# Designing a nanobody against a HicA family toxin

How does a binder grip a surface where small hydrophobic side chains lie among long, positively charged ones and exposed backbone? It must cover the greasy parts while finding partners for any polar groups it buries. That is the problem posed by this site on a bacterial HicA family toxin, part of a type II toxin-antitoxin system.

Target: MKSLSSREVIKMLEADGWVHVRTKGDHHQYKHPTKPGRVTVAHPVKDIPPKTLRSIYRQAGWNWDERK

Starting nanobody: QVQLQESGGGLVAAGGSLRLSCAASGNIGIIIFWGWYRQAPGKERELVASIYLDGTISYADSVKGRFTISRDNAKNTVYLAMASLKPEDTAVYYCAAAIITRDRLNSDDREPEFYWGQGTQVTVSS

This is the structural model for those sequences.
Amino acid sequence: MKSLSSREVIKMLEADGWVHVRTKGDHHQYKHPTKPGRVTVAHPVKDIPPKTLRSIYRQAGWNWDERK
Amino acid sequence: QVQLQESGGGLVAAGGSLRLSCAASGNIGIIIFWGWYRQAPGKERELVASIYLDGTISYADSVKGRFTISRDNAKNTVYLAMASLKPEDTAVYYCAAAIITRDRLNSDDREPEFYWGQGTQVTVSS
Repeated sequence: MKSLSSREVIKMLEADGWVHVRTKGDHHQYKHPTKPGRVTVAHPVKDIPPKTLRSIYRQAGWNWDERK
Repeated sequence: QVQLQESGGGLVAAGGSLRLSCAASGNIGIIIFWGWYRQAPGKERELVASIYLDGTISYADSVKGRFTISRDNAKNTVYLAMASLKPEDTAVYYCAAAIITRDRLNSDDREPEFYWGQGTQVTVSS
């Protein structure tokens, strides 16, 4: 199963227009100016566990089935 | 409530300069993020420049070295100085801000909300 780091996911969030709005410990919260909800990413994390990565995709509205 | 108002757009010759302003009014507590966005006809809205509460600034590659974001915290105002303008910079420019409203500053649910201006047209002629 392909893994991503928290740094890579944060770059993907920023590229999709998500704005860092709060940090609570090592948890970084993102909101989007035109999308509802928020995305929470623990940082730094070298290899995000698969269940956590799927949750991030769901929060961000990204298609999990289109990743490799 | 919160309102954002842009000003400073217009028609300018290529190589020229413009300075955009955006002022926030109403129930302002903390502004944690300012962003300037632009949308050209037939294109998606893109982030051009941003400044966070902590002073962190970012620019799109297409405008680096030509545009400068700044702010005046006392006036709740953000600026975009645009120099060496090109026809490709032609777009409607929008400001946006992530704001925690004043009435929510001392609550556990003080999550910021995004607010948008109505936009100002910038047209760069060749």

Residues are numbered sequentially along each chain, not by an antibody scheme. Every structure and effect here is computed by modelling, not measured.

At the start, the binder's I32 and F33 in CDR1 rest against target V21 and V19, respectively. Y52 in CDR2 touches target V19 and H20 and hydrogen-bonds to the H20 backbone. In CDR3, E111 and E113 pair with the target's positive charges, P112 meets target V21, and F114 lies against target V19, K31, H32 and P33. Framework residues Y37 and W116 also reach target P33.

All mutations are in the binder. Each trial modifies the incumbent, the best design so far, and is compared with it.

## Trial 1

What do I32V, P112I and F114N do to the starting design?

Prediction: They are expected to hurt badly. I32 and P112 both cover target V21, and F114 spans the patch from target V19 to P33. The variant has no reliable placement, perhaps because small, polar asparagine cannot replace a broad ring, though all three mutations may contribute.

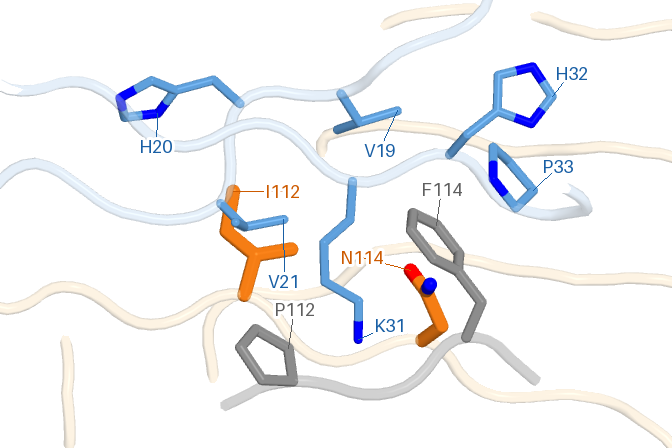
F114N and P112I near target V19, V21, K31 and P33, with old side chains gray, new ones orange and target residues blue. Dashes in these pictures mark polar contacts in a single prediction; the text counts only contacts that most of the models share.

## Trial 2

How does F33L fare with E111Q?

Prediction: The pair is expected to hurt. Leucine offers target V19 less surface than F33 does, and neutral glutamine cannot keep the salt bridges from E111 to target K31 and R38. Either loss could explain why the docking becomes uncertain.

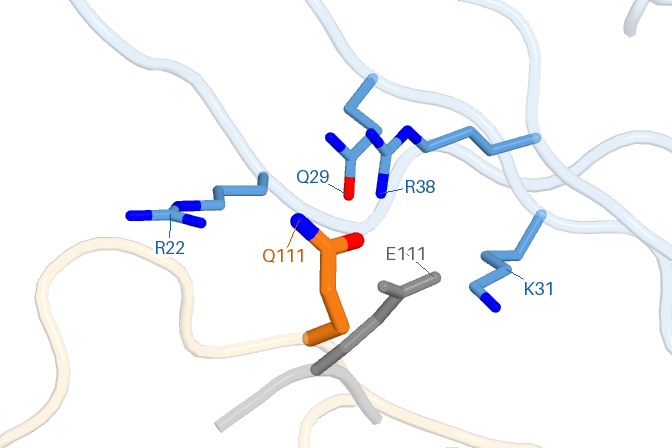
E111Q beside target R22, Q29, K31 and R38.

## Trial 3

What if Y52F accompanies E111S?

Prediction: This too is expected to hurt. Phenylalanine keeps the ring but lacks the hydroxyl that lets Y52 bond to the backbone of target H20. Serine has neither the reach nor the charge to pair with target K31 and R38. No dependable pose emerges.

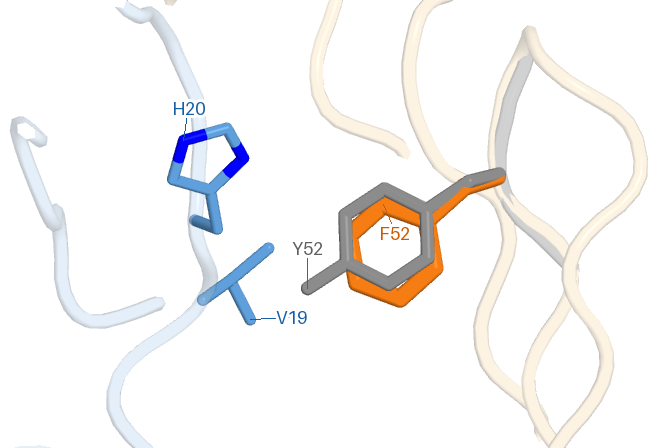
Y52F near target V19 and H20, with the variant overlaid on the incumbent's pose.

## Trial 4

What follows from E111P and F114L in CDR3?

Prediction: Expect them to hurt severely. Proline removes the charge facing target K31 and R38 and constrains the loop. Leucine is hydrophobic but may fit the patch under F114 less well than a flat ring. The binder's position is left unresolved.

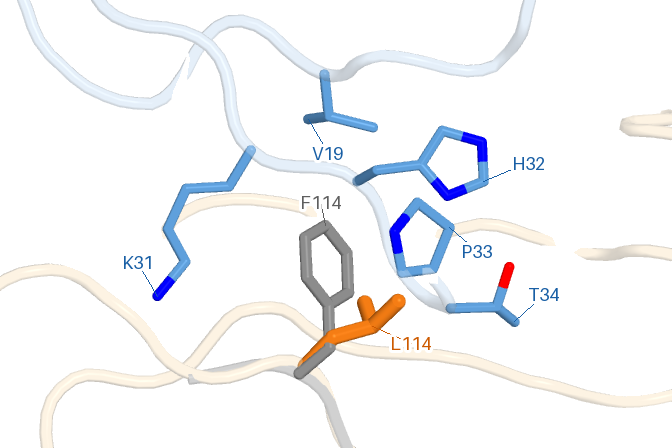
F114L overlaid on the incumbent's pose, among target V19, K31, H32, P33 and T34.

## Trial 5

What is the effect of F33Y with F114W?

Prediction: These mutations are expected to hurt. Both original rings touch target V19, and both replacements are larger and add a polar group. Crowding could explain the lack of a settled pose, and keeping both positions aromatic is evidently not enough.

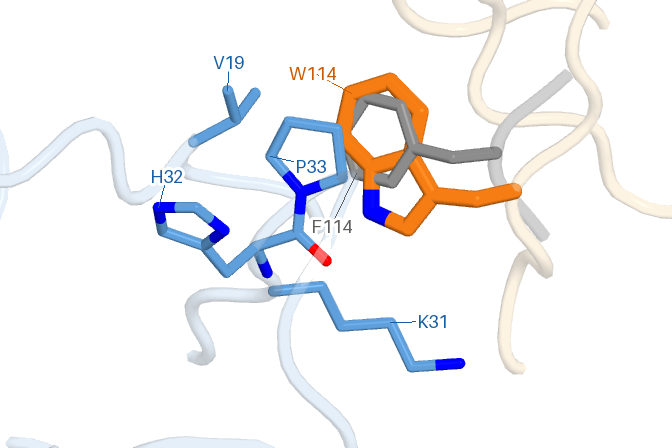
F114W beside target V19, K31, H32 and P33.

## Trial 6

How do F33Y, Y52H and F114S affect the design?

Prediction: The set is expected to hurt greatly. It alters three rings around target V19. Histidine may be too short for the bond Y52 makes to target H20, and serine would leave much of the F114 patch bare. The model cannot place the variant with confidence.

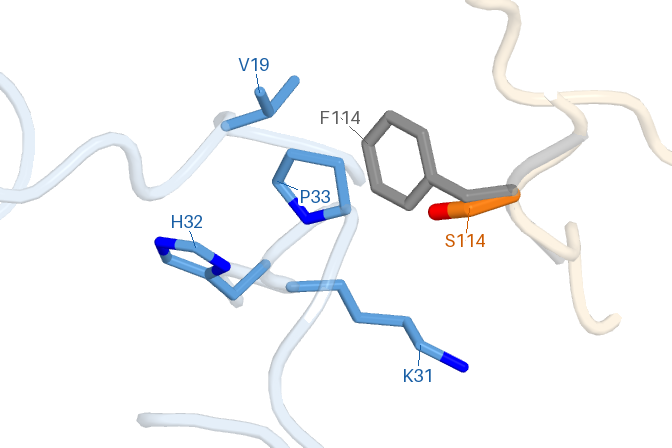
F114S near target V19, K31, H32 and P33, overlaid on the incumbent's pose.

## Trial 7

What happens with I32F, F33M and F114S?

Prediction: They are expected to hurt a great deal. CDR1 now offers target V21 a ring and V19 a flexible chain, but no convincing complex forms. The shared F114S makes it a suspect in both this trial and the previous one.

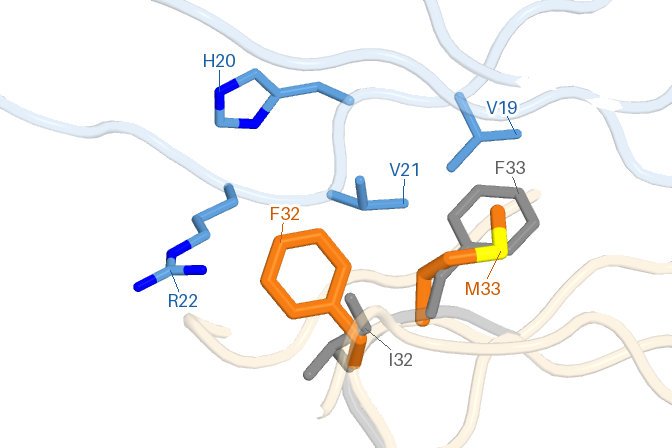
I32F and F33M overlaid on the incumbent's pose, near target V19, H20, V21 and R22.

## Trial 8

Where do I32R, Y52V and F114G lead?

Prediction: Together they are expected to hurt sharply. Arginine puts a charge where I32 meets target V21, valine cannot reproduce the hydrogen bond of Y52, and glycine removes the F114 side chain altogether. Losing two rings around target V19 plausibly accounts for the undefined pose.

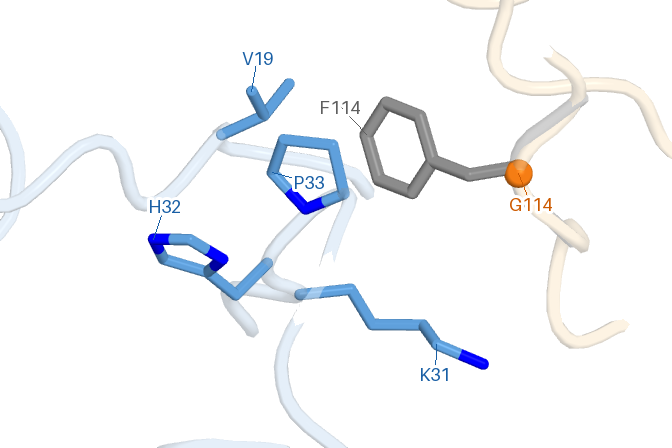
F114G by target V19, K31, H32 and P33, overlaid on the incumbent's pose.

## Trial 9

What comes of I32K and S58N?

Prediction: The pair is expected to help, and the variant becomes the incumbent. Where I32 touched target V21, K32 hydrogen-bonds to the backbone of target H20. In CDR2, S58 had no lasting contact, whereas N58 rests against target A15.

The binder also shifts. Y52 leaves target H20, bonds to the backbones of target E14 and W18, and lies against E14, while E111 loses its salt bridge to target K31. Lysine's long, amine-tipped chain suits an exposed backbone carbonyl, and the gain may come from satisfying more of the target's backbone. Neither mutation can be credited alone.

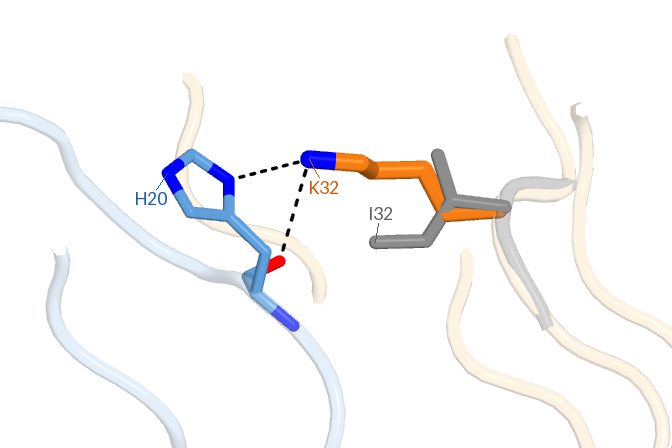
I32K beside target H20, with the old binder overlaid on the new pose.

## Trial 10

How does the new incumbent respond to F33I, P112F and F114L?

Prediction: They are expected to hurt badly. F33 now covers target G17 and V19, P112 still meets V21, and F114 keeps its patch. All the replacements are hydrophobic, yet the docking is unreliable, which suggests that shape matters as well as greasiness.

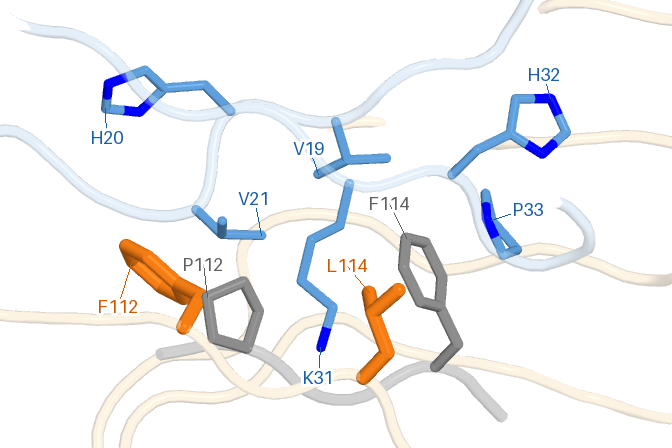
F114L and P112F near target V19, V21, K31, H32 and P33.

## Trial 11

What about I28V in CDR1 and N106T in CDR3?

Prediction: They are expected to make little difference, and neither is kept. These positions have no persistent contact with the target before or after mutation. E111 gains a contact with target R22, without a clear benefit.

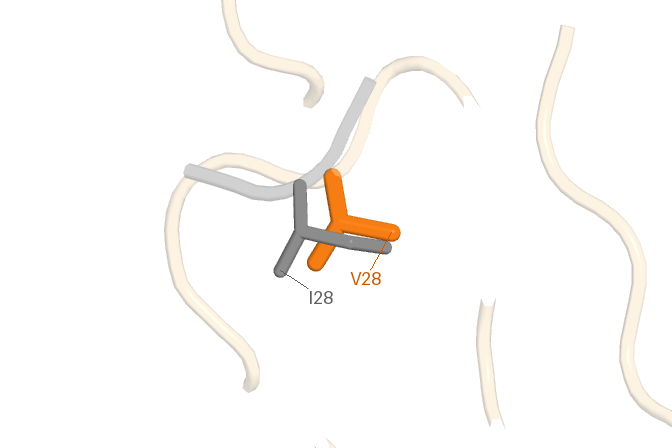
I28V, with no target residue close enough to draw.

## Trial 12

What results from F33I, P112I and F114I?

Prediction: Expect these to hurt heavily. The variant finds no consistent position. Branched isoleucines probably cannot mimic the flat rings around target V19, and replacing the proline beside target V21 may loosen CDR3.

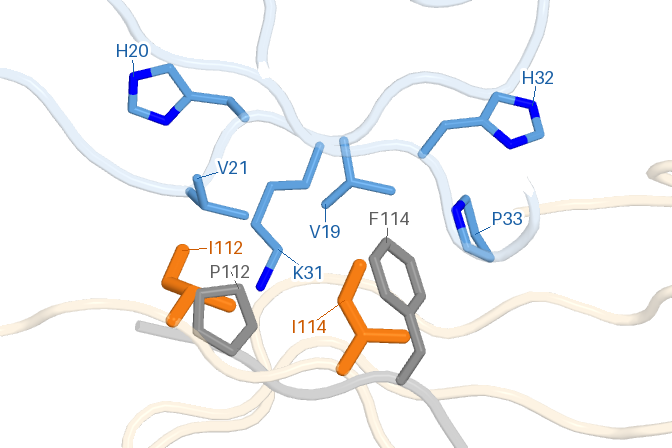
F114I and P112I near target V19, V21, K31, H32 and P33.

## Trial 13

How do S50T, N58R and E111R play out?

Prediction: The combination is expected to hurt severely. S50 only grazes target E14, N58 touches A15, and E111 forms a salt bridge with R38. Reversing that charge sets arginine against arginine, a likely reason for the uncertain pose, although the bulkier CDR2 residues may contribute.

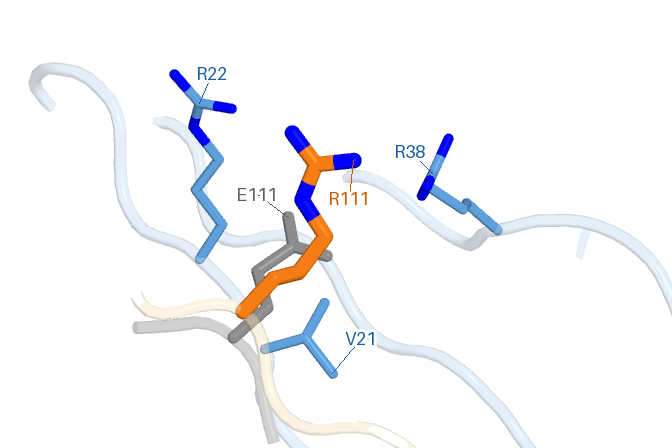
E111R beside target V21, R22 and R38.

## Trial 14

What does pairing N58L with P112R do?

Prediction: It is expected to hurt greatly. Leucine removes the amide next to target A15. Arginine replaces the compact proline against target V21 and brings positive charge near target R22. That mismatch could be why no credible pose remains.

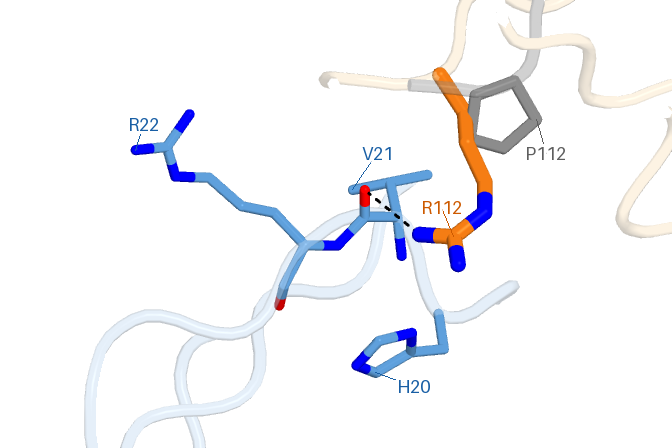
P112R near target H20, V21 and R22.

## Trial 15

How do Y52M, P112T and F114D compare with the incumbent?

Prediction: They are expected to hurt a great deal. Methionine cannot make the bonds from Y52 to target E14 and W18, and threonine changes the residue against V21. Aspartate might seem to suit target K31, but it would also put a charge against V19 and P33. The complex is poorly defined.

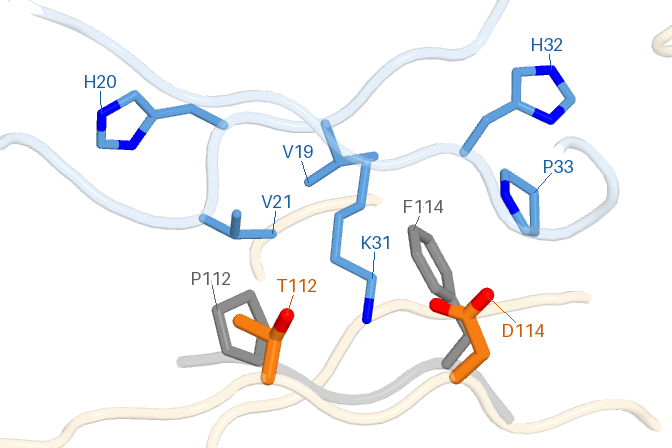
F114D and P112T overlaid on the incumbent's pose, near target V19, V21, K31 and P33.

## Trial 16

What is the outcome of S50D, Y52V and A98V?

Prediction: These are expected to hurt sharply, leaving no trustworthy pose. Aspartate may repel target E14, and valine at 52 gives up the tyrosine's backbone bonds. A98 in CDR3 already touches target V19, so a larger side chain there may not fit.

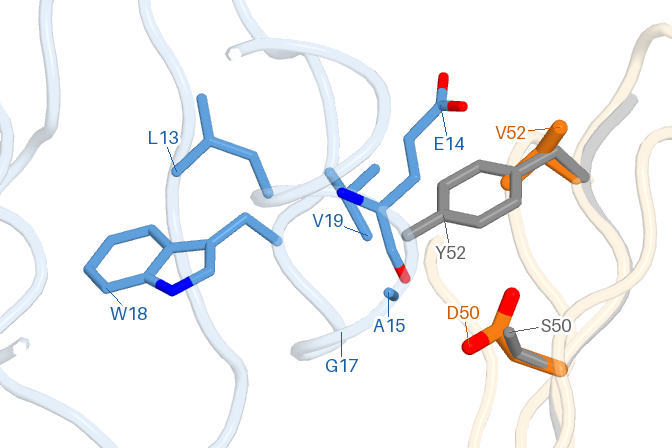
Y52V and S50D overlaid on the incumbent's pose, near target E14, A15, W18 and V19.

## Trial 17

What changes with I28V, K32Y and T101P?

Prediction: The trio is expected to hurt. K32 bonds to the backbone of target H20, whereas Y32 holds no steady contact. Y52 also loses its bond to target E14 and A98 leaves V19, although E111 regains its salt bridge with K31. Positions 28 and 101 stay off the interface. Since I28V seemed harmless in trial 11, K32Y is the likeliest cause, but the proline could also distort CDR3.

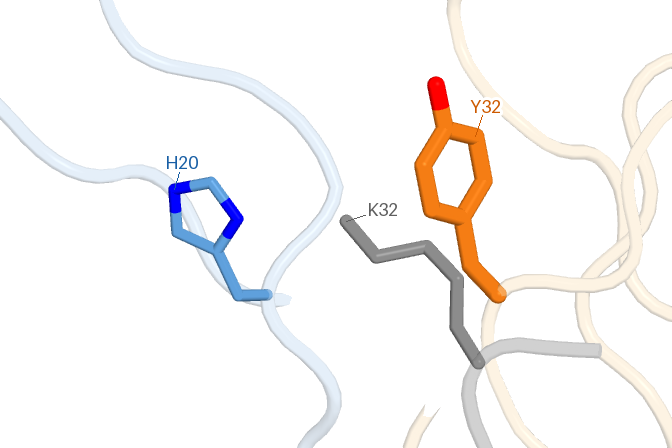
K32Y beside target H20.

## Trial 18

What do D54S, T101L and D108P bring?

Prediction: They are expected to help, and all three pass into the new incumbent. None of these positions, in CDR2 and CDR3, holds a contact with the target before or after, though Y52 now also leans against target W18. The contacts do little to explain the gain. Removing two negative charges or stiffening CDR3 with proline may act indirectly.

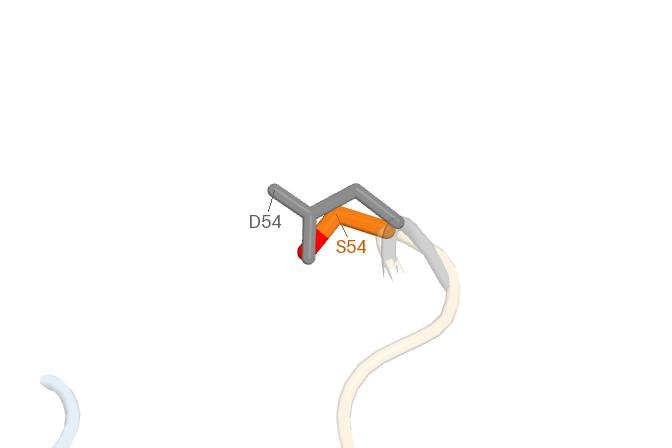
D54S, with no target residue near enough to show.

## Trial 19

How does this incumbent take E111S and F114I?

Prediction: The two are expected to hurt badly. E111 now touches target V21 and forms salt bridges with R22 and R38, which serine cannot do. Isoleucine replaces the ring over target V19, K31, H32 and P33. Both losses probably contribute to the unresolved docking.

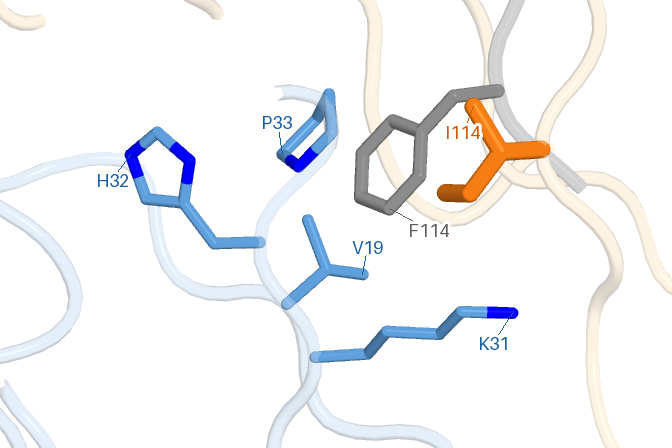
F114I beside target V19, K31, H32 and P33.

## The resulting design

The best design is that of trial 18, carrying I32K, D54S, S58N, T101L and D108P. It is predicted to be far better than the start, with moderate confidence in its interface.

Final nanobody: QVQLQESGGGLVAAGGSLRLSCAASGNIGIIKFWGWYRQAPGKERELVASIYLSGTINYADSVKGRFTISRDNAKNTVYLAMASLKPEDTAVYYCAAAIILRDRLNSPDREPEFYWGQGTQVTVSS

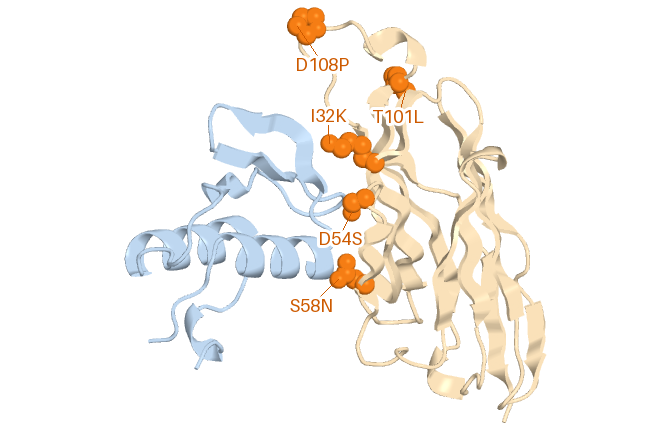
The final complex, with the target pale blue, the binder pale orange and side chains that differ from the start as orange spheres.

## What this target wants

Every trial changes several residues, so preferences at single positions are inferences.

The predictions favor a closely fitted hydrophobic center: binder F114 over target V19, K31, H32 and P33, F33 over G17 and V19, a small A98 beside V19, and P112 against V21. Binder N58 meets target A15, while framework L47 reaches target D16 and W116 covers P33 and T34.

Around that center, they favor long side chains that satisfy polar groups. Lysine at 32 bonds to the backbone of target H20, tyrosine at 52 to the backbones of E14 and W18, and glutamate at 111 pairs with target R22 and R38.

They argue against replacing F33, Y52, E111, P112 or F114, since every variant that does so fares worse, even with similar side chains. Avoid in particular shrinking the ring at 114 or adding positive charge near the target's arginines. Loop positions outside the interface appear to leave more room for improvement.